# Mutating a nanobody against acetylglutamate kinase

Target, *Lactococcus lactis* acetylglutamate kinase: MSAEQFILLSDVRGLYGNFPDEESFIDEINLTNLEKLVKEKKITDGMIPKIEAIKYAMFEGLGQAVLLDGRVPHALLLELFTDKGQGTMINH

Starting nanobody (both chains are numbered sequentially): QVQLQESGGGLVQPGGSLRLSCAASGSTSSIIRTGWYRQAPGKQREQVATILSGGGKNYADSVKGRFTISRDNAKNTVYLQMNSLKPEDTAVYYCNAIYPVGENQLVASWGQGTQVTVSS

The two are predicted to dock like this:
């Protein structure tokens, strides 16, 4: 079966360990560590619904999720979205 | 929603040509972008060529002038014509298709890949 990625567009660059500190930007995180950040209240309230959508999609069998900055024009975003460094990648 | 099947890979001598096919099934009218990517052993997957539903195309610098992406909507198939092949083009080639599933929500579906080997 084909592998699938769930892509969720947000109004920020992606996930941070300590938003808005750019040195805390997270390129990649697994679901276990993501849940730790949520439990430690390191994730802003506005991001919580997006994380729940990601968890649901990955529970449904999608292999990976990506949080991308939806403020980027869609044509440019689609051109760049598969490169590392364009957002936060969430793995199992 | 969308299933993809690659075909057309194989062994070819340097300077040769191959045409890869990415056949899509399922909700294919919703696809906004199809792309070809490749991954050589020990390397990260890289984008090779993409085509948008509106017809816009993009190519990696390393393949410009040698590779052509095209689409046949009647067959729901995207092609990658690879000419003037070099040993450095050796890789597993994957296609993907991107389609919306909700507001600000997309899915990228990937094929299982087809091997291209350029060797004497």
């Amino acid at each position: 079966m084909s592998a699938e990625q769930f892509i969720l567009l947000s109004d920020v660059r992606g996930l941070y360990g300590n938003f808005p500190d750019e040195e805390s930007f997270i390129d990649e995180i697994n679901l276990t560590n993501l849940e730790k950040l949520v439990k430690e209240k390191k994730i802003t309230d506005g991001m919580i619904p997006k994380i729940e959508a990601i968890k649901y999609a990955m529970f449904e069998g999608l292999g990976q999720a990506v949080l991308l900055d939806g403020r980027v024009p869609h044509a440019l975003l689609l051109e760049l979205f598969t490169d590392k460094g364009q957002g936060t990648m969430i793995n199992h | 929603q969308v299933q993809l099947q690659e075909s057309g890979g194989g062994l070819v001598q340097p300077g040769g040509s191959l045409r890869l096919s990415c056949a899509a099934s399922g909700s294919t009218s919703s696809i906004i972008r199809t792309g070809w990517y490749r991954q050589a052993p020990g390397k990260q997957r890289e984008q090779v060529a993409t085509i948008l539903s509106g017809g816009g195309k993009n190519y990696a610098d390393s393949v410009k002038g040698r590779f052509t992406i095209s689409r046949d909507n009647a067959k729901n198939t995207v092609y990658l014509q690879m000419n003037s092949l070099k040993p450095e083009d050796t890789a597993v080639y994957y296609c993907n298709a991107i389609y919306p599933v909700g507001e600000n929500q997309l899915v990228a579906s990937w094929g299982q890949g087809t091997q291209v080997t350029v060797s004497s």

Every structure and outcome here is a computer prediction of the interface, not a lab result.

## Round 1: Arg33Ile/Asn96Val

In the starting nanobody, the first reference, CDR1 Arg33 lay against target Leu78 and hydrogen-bonded to its backbone. CDR3 Asn96 made no lasting contact.

The mutant was predicted to bind more avidly and became the reference. Ile33 only grazed target Leu77, and Val96 made no contact, so the contacts didn't explain the gain. Less polar side chains may have suited this leucine-rich helix.

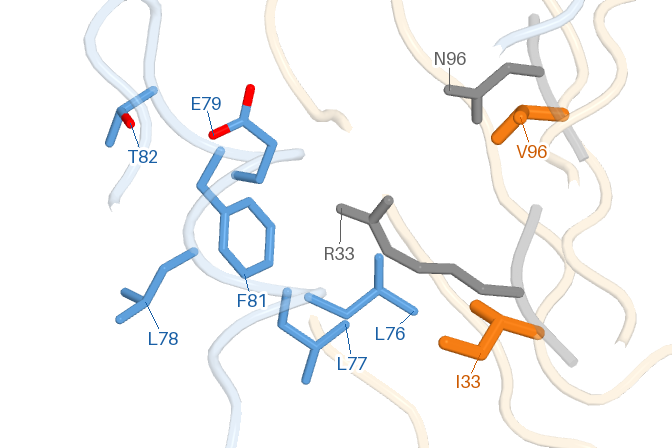
Arg33Ile/Asn96Val with target Leu77, Leu78 and Phe81 (old side chains gray, new orange, target blue). Here and below, any dashes link polar atoms that lie close in one sampled model; the text counts only contacts that most of the models share.

## Round 2: Asn58Trp/Gln105Leu/Ser109His

CDR2 Asn58 brushed target Phe81. In CDR3, Gln105 rested on target Phe6 and Leu8, and Ser109 hydrogen-bonded to target Glu4.

In silico, this looked like a downgrade. Leu105 and His109 kept those partners, Trp58 found none, and framework Trp110 left target Ala3. No single culprit stood out.

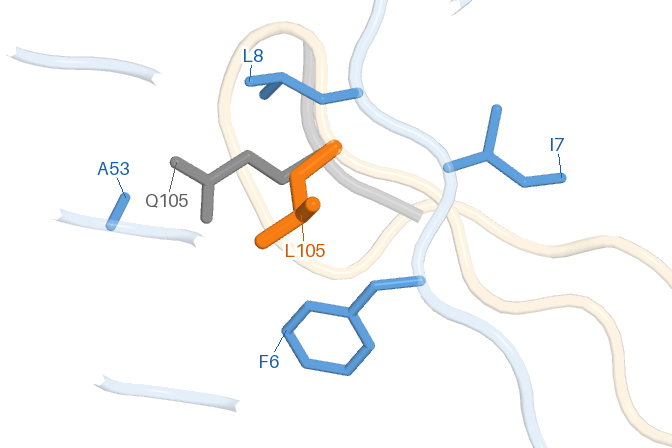
Gln105Leu with target Phe6 and Leu8.

## Round 3: Gly56Ser/Pro100Arg/Asn104Gly

CDR2 Gly56 and CDR3 Pro100 had no steady partners. CDR3 Asn104 leaned on target Leu9 and shared a backbone hydrogen bond with it.

The computed verdict was inconsequential, so the reference stayed. Ser56 and Arg100 made no contacts, while Gly104 kept the backbone bond, suggesting that the side chain there was dispensable.

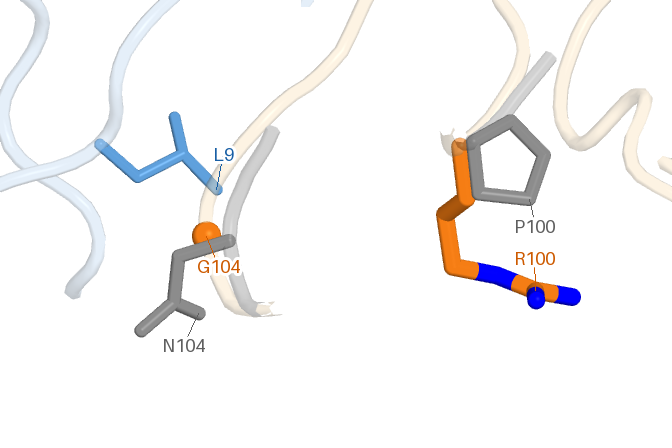
Asn104Gly and Pro100Arg with target Leu9.

## Round 4: Ile33Leu/Gln105Phe/Leu106Phe

Ile33 grazed target Leu77, and Gln105 covered target Phe6 and Leu8. CDR3 Leu106 touched target Ile7 and Leu76, pairing with Ile7's backbone.

Predicted binding favored the reference. Leu33 settled against Leu77 and Phe105 also reached target Ala53, but Phe106 traded its side-chain partners for target Leu9. The rings may have fitted the paired strands poorly.

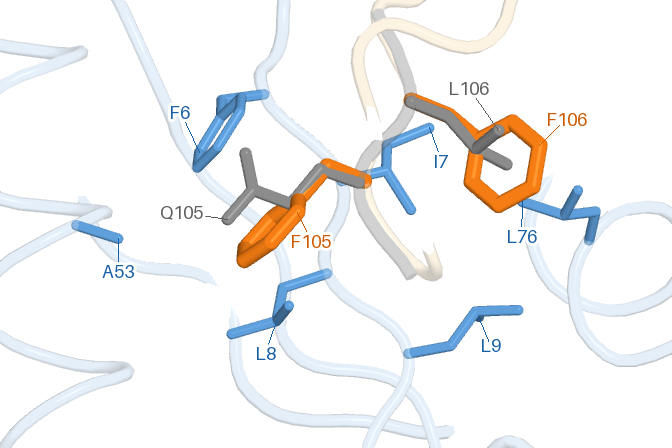
Leu106Phe and Gln105Phe with target Phe6 through Leu9, Ala53 and Leu76.

## Round 5: Asn58Asp/Asn104Tyr/Ser109Ala

Asn58 skimmed target Phe81, while Asn104 and Ser109 hydrogen-bonded to target Leu9 and Glu4, respectively.

The mutant was expected to bind far less avidly. It could not be placed reliably, leaving no contacts to interpret. Losing the serine hydroxyl or adding bulk at 104 could have contributed.

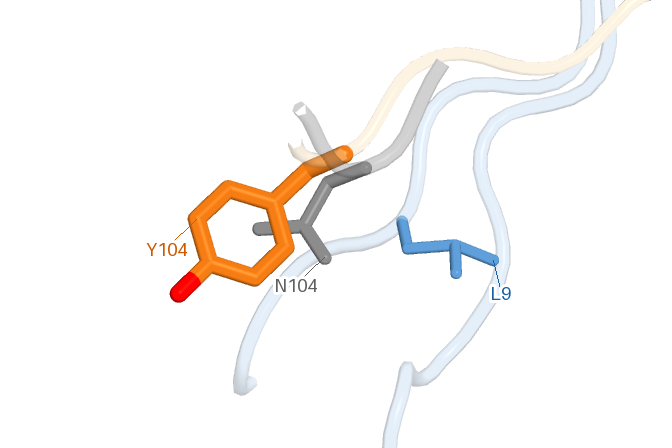
Asn104Tyr with target Leu9.

## Round 6: Leu52Glu/Lys57Thr/Asn104Gly

CDR2 Leu52 and Lys57 had no stable contacts, and Asn104 sat against target Leu9.

The model showed an upgrade, and all three mutations entered the reference. Glu52 touched target Ala75 and hydrogen-bonded to its backbone, Thr57 stayed free, and Gly104 kept its backbone pairing. Since Asn104Gly had also appeared in a tie, Glu52 was a plausible but unisolated contributor.

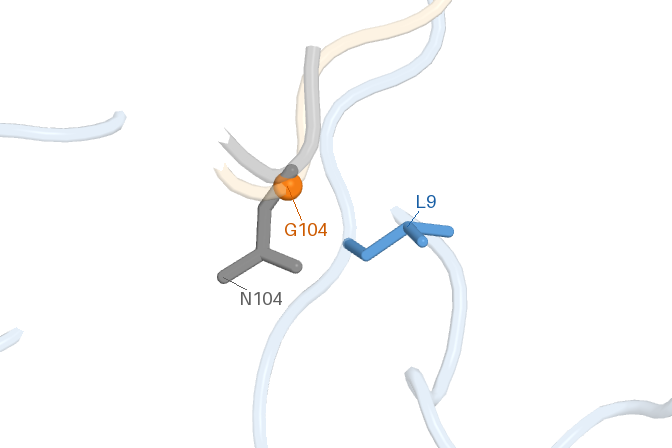
Asn104Gly with target Leu9.

## Round 7: Gly35Ala/Thr50Met/Gly56Ser

CDR1 Gly35 just reached target Leu78, CDR2 Thr50 pressed against it, and Gly56 had no partner.

The predicted effect was negligible, and nothing was kept. Ala35 met Leu78, but Met50 only brushed target Ala75 and Ser56 stayed free. One Leu78 contact may simply have replaced another.

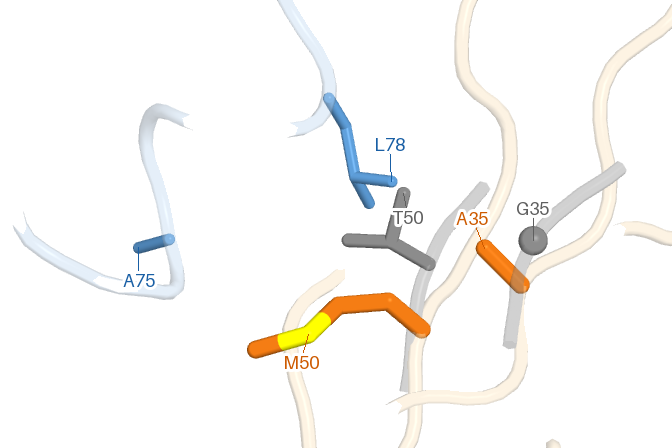
Thr50Met and Gly35Ala with target Ala75 and Leu78.

## Round 8: Ile98Arg/Gly104Ser/Ser109Lys

CDR3 Ile98 nestled against target Leu78 and Phe81. Gly104 and Ser109 hydrogen-bonded to target Leu9 and Glu4, respectively.

The prediction gave the reference a large advantage. No trustworthy binding arrangement emerged. Putting arginine's charge against a hydrophobic patch was one possible cause.

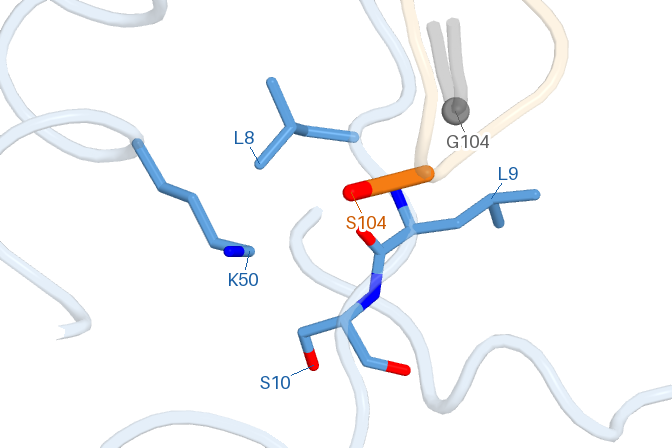
Gly104Ser laid onto the earlier design's pose, with target Leu8, Leu9, Ser10 and Lys50.

## Round 9: Gly35Ala/Pro100Arg

Gly35 lightly touched target Leu78, and Pro100 had no partner.

The mutant was predicted to bind much as the reference did and was set aside. Ala35 again met Leu78, and Arg100 grazed target His74, apparently too little to matter.

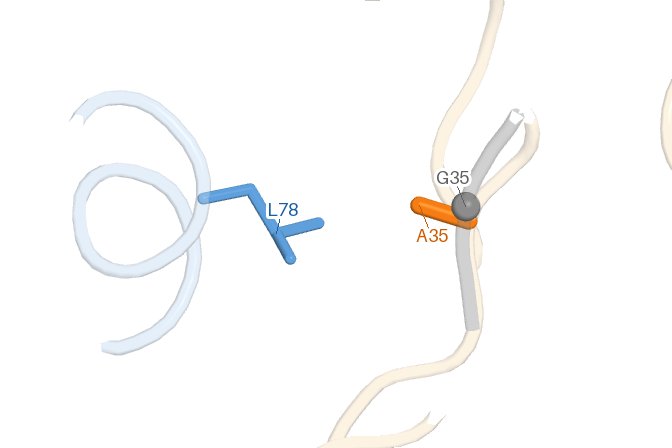
Gly35Ala with target Leu78.

## Round 10: Thr34Phe/Gly104Ile/Ala108Leu

CDR1 Thr34 skimmed target Leu78. Gly104 and CDR3 Ala108 paired with the backbones of target Leu9 and Gln5, respectively.

In silico, this was a major downgrade. Both backbone bonds survived, Ile104 reached target Lys50, Leu108 met target Leu78 and Phe81, and Phe34 gained nothing. Despite the added contacts, the larger side chains may have crowded the interface.

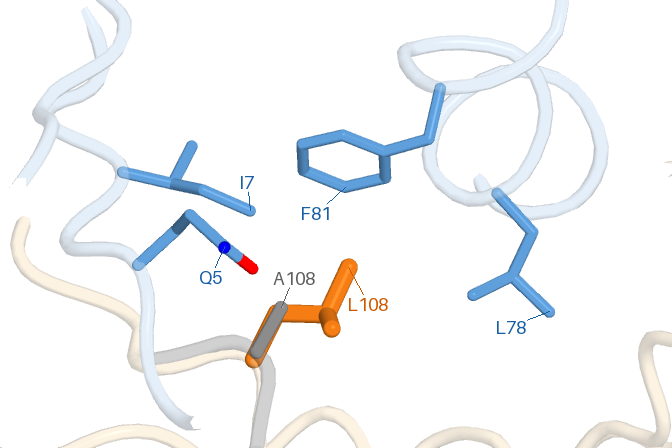
Ala108Leu with target Gln5, Ile7, Leu78 and Phe81.

## Round 11: Thr50Asp/Val107Tyr/Ala108Asn

Thr50 touched target Leu78, CDR3 Val107 touched target Glu4, and Ala108 paired with target Gln5.

The computed verdict was detrimental. Tyr107 reached target Phe6 and Leu62, and Asn108 added hydrogen bonds to Gln5. However, the binder's Tyr99 and Trp110 lost their bonds to Glu4 and Gln5, respectively. Asp50 also put a charge against Leu78, probably a poor match.

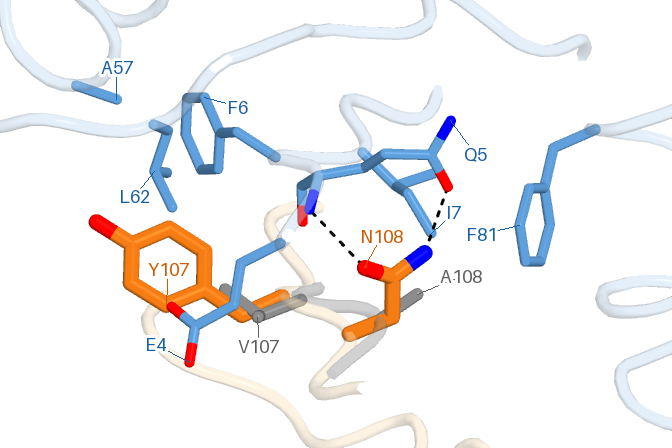
Ala108Asn and Val107Tyr with target Glu4, Gln5, Phe6, Leu62 and Phe81.

## Round 12: Gly35Lys/Thr50Ser/Tyr99Gln

Gly35 and Thr50 bordered target Leu78, and CDR3 Tyr99 hydrogen-bonded to target Glu4.

The reference had the advantage in predicted binding. Lys35 bonded to the backbones of target Leu76 and Leu78, but Ser50 only grazed target Leu77 and Gln99 lost Glu4. The new bonds seemingly did not repay those losses.

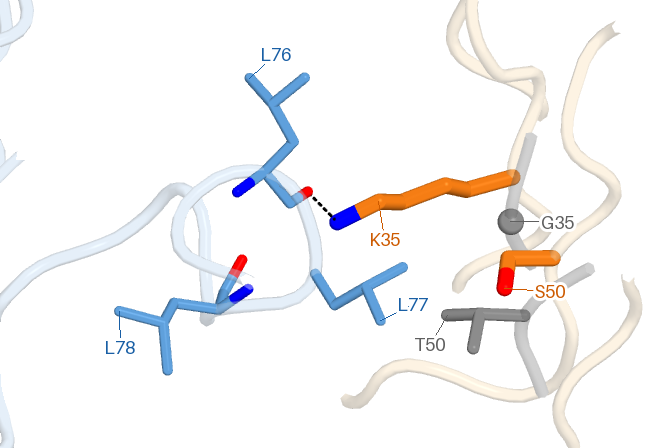
Gly35Lys and Thr50Ser with target Leu76, Leu77 and Leu78.

## Round 13: Ile98Arg/Tyr99Leu/Leu106Phe

Ile98 contacted target Leu78 and Phe81, Tyr99 bonded to target Glu4, and Leu106 lay along target Ile7.

This mutant was expected to bind much more weakly. Arg98 shifted to target Leu76 and Leu77, and Leu99 lost Glu4. Phe106 kept its backbone bond but packed against target Leu9 and Leu76. Disturbing the helix and strand contacts together probably compounded the damage.

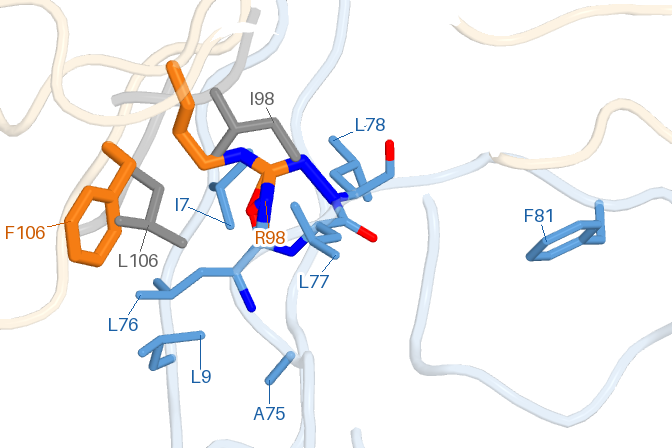
Leu106Phe and Ile98Arg with target Ile7, Leu9, Leu76 through Leu78 and Phe81.

## Round 14: Gly35Ala/Thr50Met/Pro100Arg

Gly35 brushed target Leu78, Thr50 rested on it, and Pro100 had no partner.

This modelled as an upgrade and became the reference. Ala35 and Met50 both packed against Leu78, while Arg100 made no steady contact. Only Thr50Met separated this from round 9, suggesting that methionine's flexible, nonpolar chain helped. Round 7 had also included it and tied, so the benefit apparently depended on context.

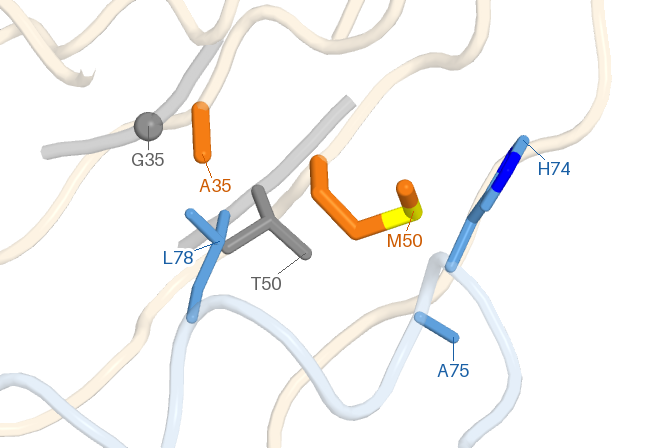
Thr50Met and Gly35Ala with target His74, Ala75 and Leu78.

## Round 15: Glu52Arg/Asn58Leu/Val96Ala

Glu52 lay against target His74, Asn58 was free, and Val96 grazed target Leu78.

The predicted effect was strongly detrimental. Leu58 gained Leu78, but Arg52 only skimmed His74 and target Ala75, Ala96 lost contact, and the binder's Ile33 left His74. The charge reversal may have loosened the hold on this end of the helix.

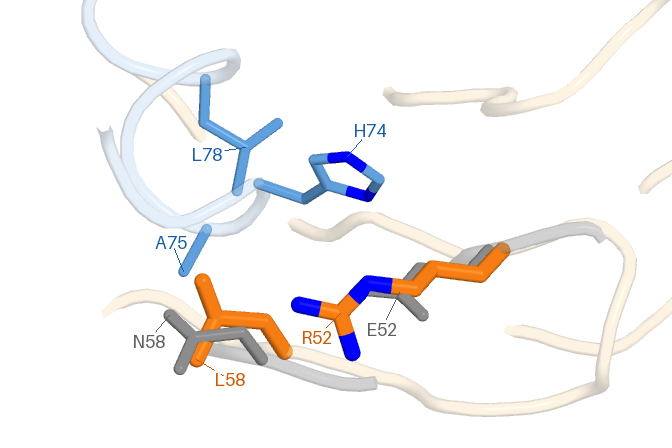
Glu52Arg and Asn58Leu with target His74, Ala75 and Leu78.

## Round 16: Tyr99His/Gln105Ile

Tyr99 hydrogen-bonded to target Glu4, and Gln105 spanned target Phe6 and Leu8.

The reference was far ahead in computed binding. His99 lost Glu4, perhaps lacking tyrosine's reach, and the shorter, branched Ile105 kept only Phe6.

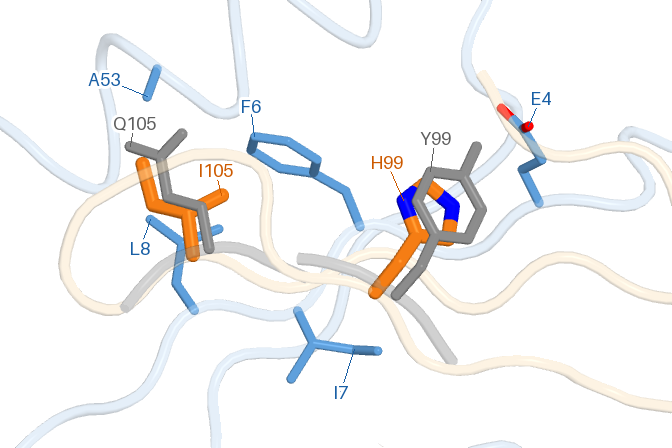
Gln105Ile and Tyr99His with target Glu4, Phe6 and Leu8.

## Round 17: Ile98Gly/Leu106Ala

Ile98 touched target Leu78. Leu106 covered target Ile7 and Leu9 and paired with Ile7's backbone.

The mutant was predicted to bind far less avidly. Its placement was too uncertain to read, but trimming both side chains likely removed much of CDR3's hydrophobic grip.

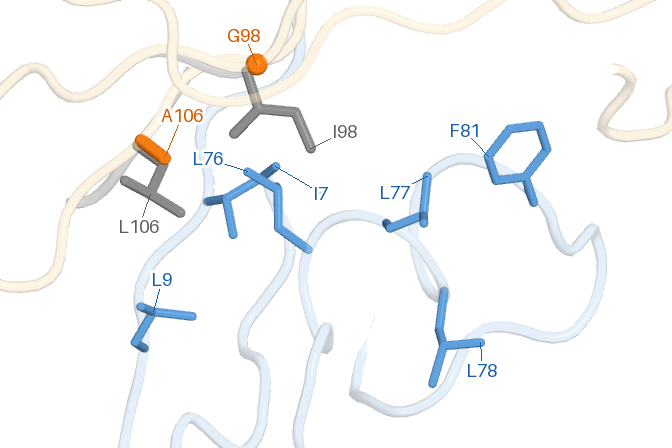
Leu106Ala and Ile98Gly with target Ile7, Leu9 and Leu78.

## Round 18: Asn58Asp/Tyr99Leu/Ala108Val

Asn58 was free, Tyr99 bonded to target Glu4, and Ala108 touched target Phe81 while pairing with target Gln5.

In silico, this looked like a steep downgrade. Asp58 stayed free, and Val108 kept its backbone bond but exchanged Phe81 for target Ile7. Leu99, with no hydroxyl, lost Glu4, a likely contributor.

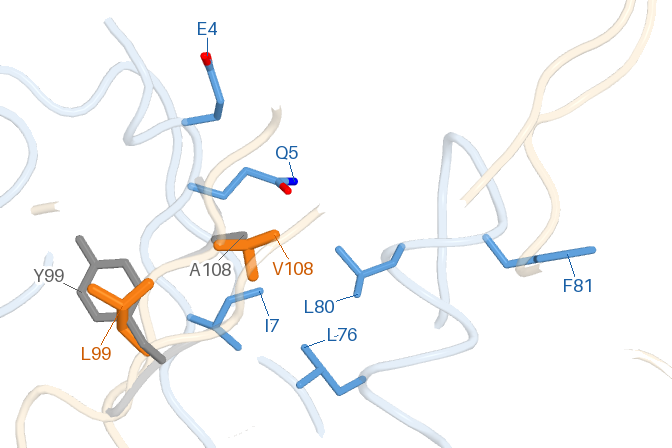
Ala108Val and Tyr99Leu with target Glu4, Gln5, Ile7 and Phe81.

## The resulting design

The best design came from round 14. It carried Arg33Ile/Gly35Ala/Thr50Met/Leu52Glu/Lys57Thr/Asn96Val/Pro100Arg/Asn104Gly and was predicted to bind far better than the start, with a confidently modelled interface.

Final sequence: QVQLQESGGGLVQPGGSLRLSCAASGSTSSIIITAWYRQAPGKQREQVAMIESGGGTNYADSVKGRFTISRDNAKNTVYLQMNSLKPEDTAVYYCVAIYRVGEGQLVASWGQGTQVTVSS

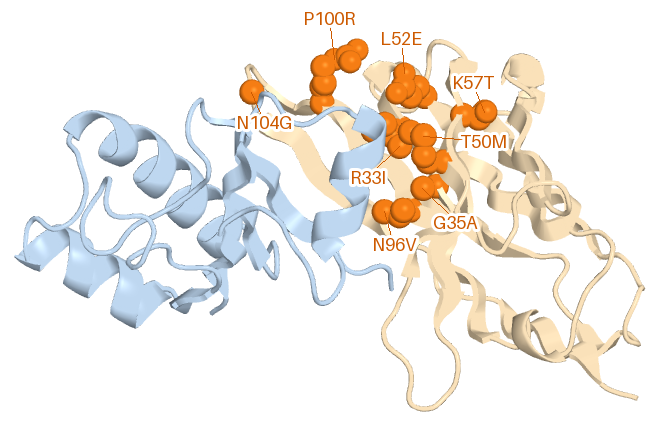
The final complex, target pale blue and binder pale orange, with side chains that differ from the start as orange spheres.

## What this target wants

The predictions favored a binder that held two features. The first was the target's N-terminal strand, where binder Gly104, Leu106, Ala108 and Trp110 paired with the backbones of Leu9, Ile7, Gln5 and Ala3, respectively. Favored side chains were small at 104 and 108, long and unbranched at 105, and leucine at 106. Tyr99 and Ser109 supplied hydrogen bonds to target Glu4.

The second was the helix around target Leu78, which suited nonpolar side chains at binder Ile33, Ala35, Met50 and Ile98. Binder Glu52 sat against target His74, while framework Tyr37 and Arg45 hydrogen-bonded to the helix backbone.

Because mutations came in groups, individual preferences remained inferences. Still, the predictions argued against charge at binder positions 35, 50 and 98, arginine at 52, extra bulk at 104 through 108, trimming Ile98 or Leu106, and replacing Tyr99. Extra contacts often accompanied weaker predicted binding, so the models favored a close fit around Leu78 with the strand interactions left intact.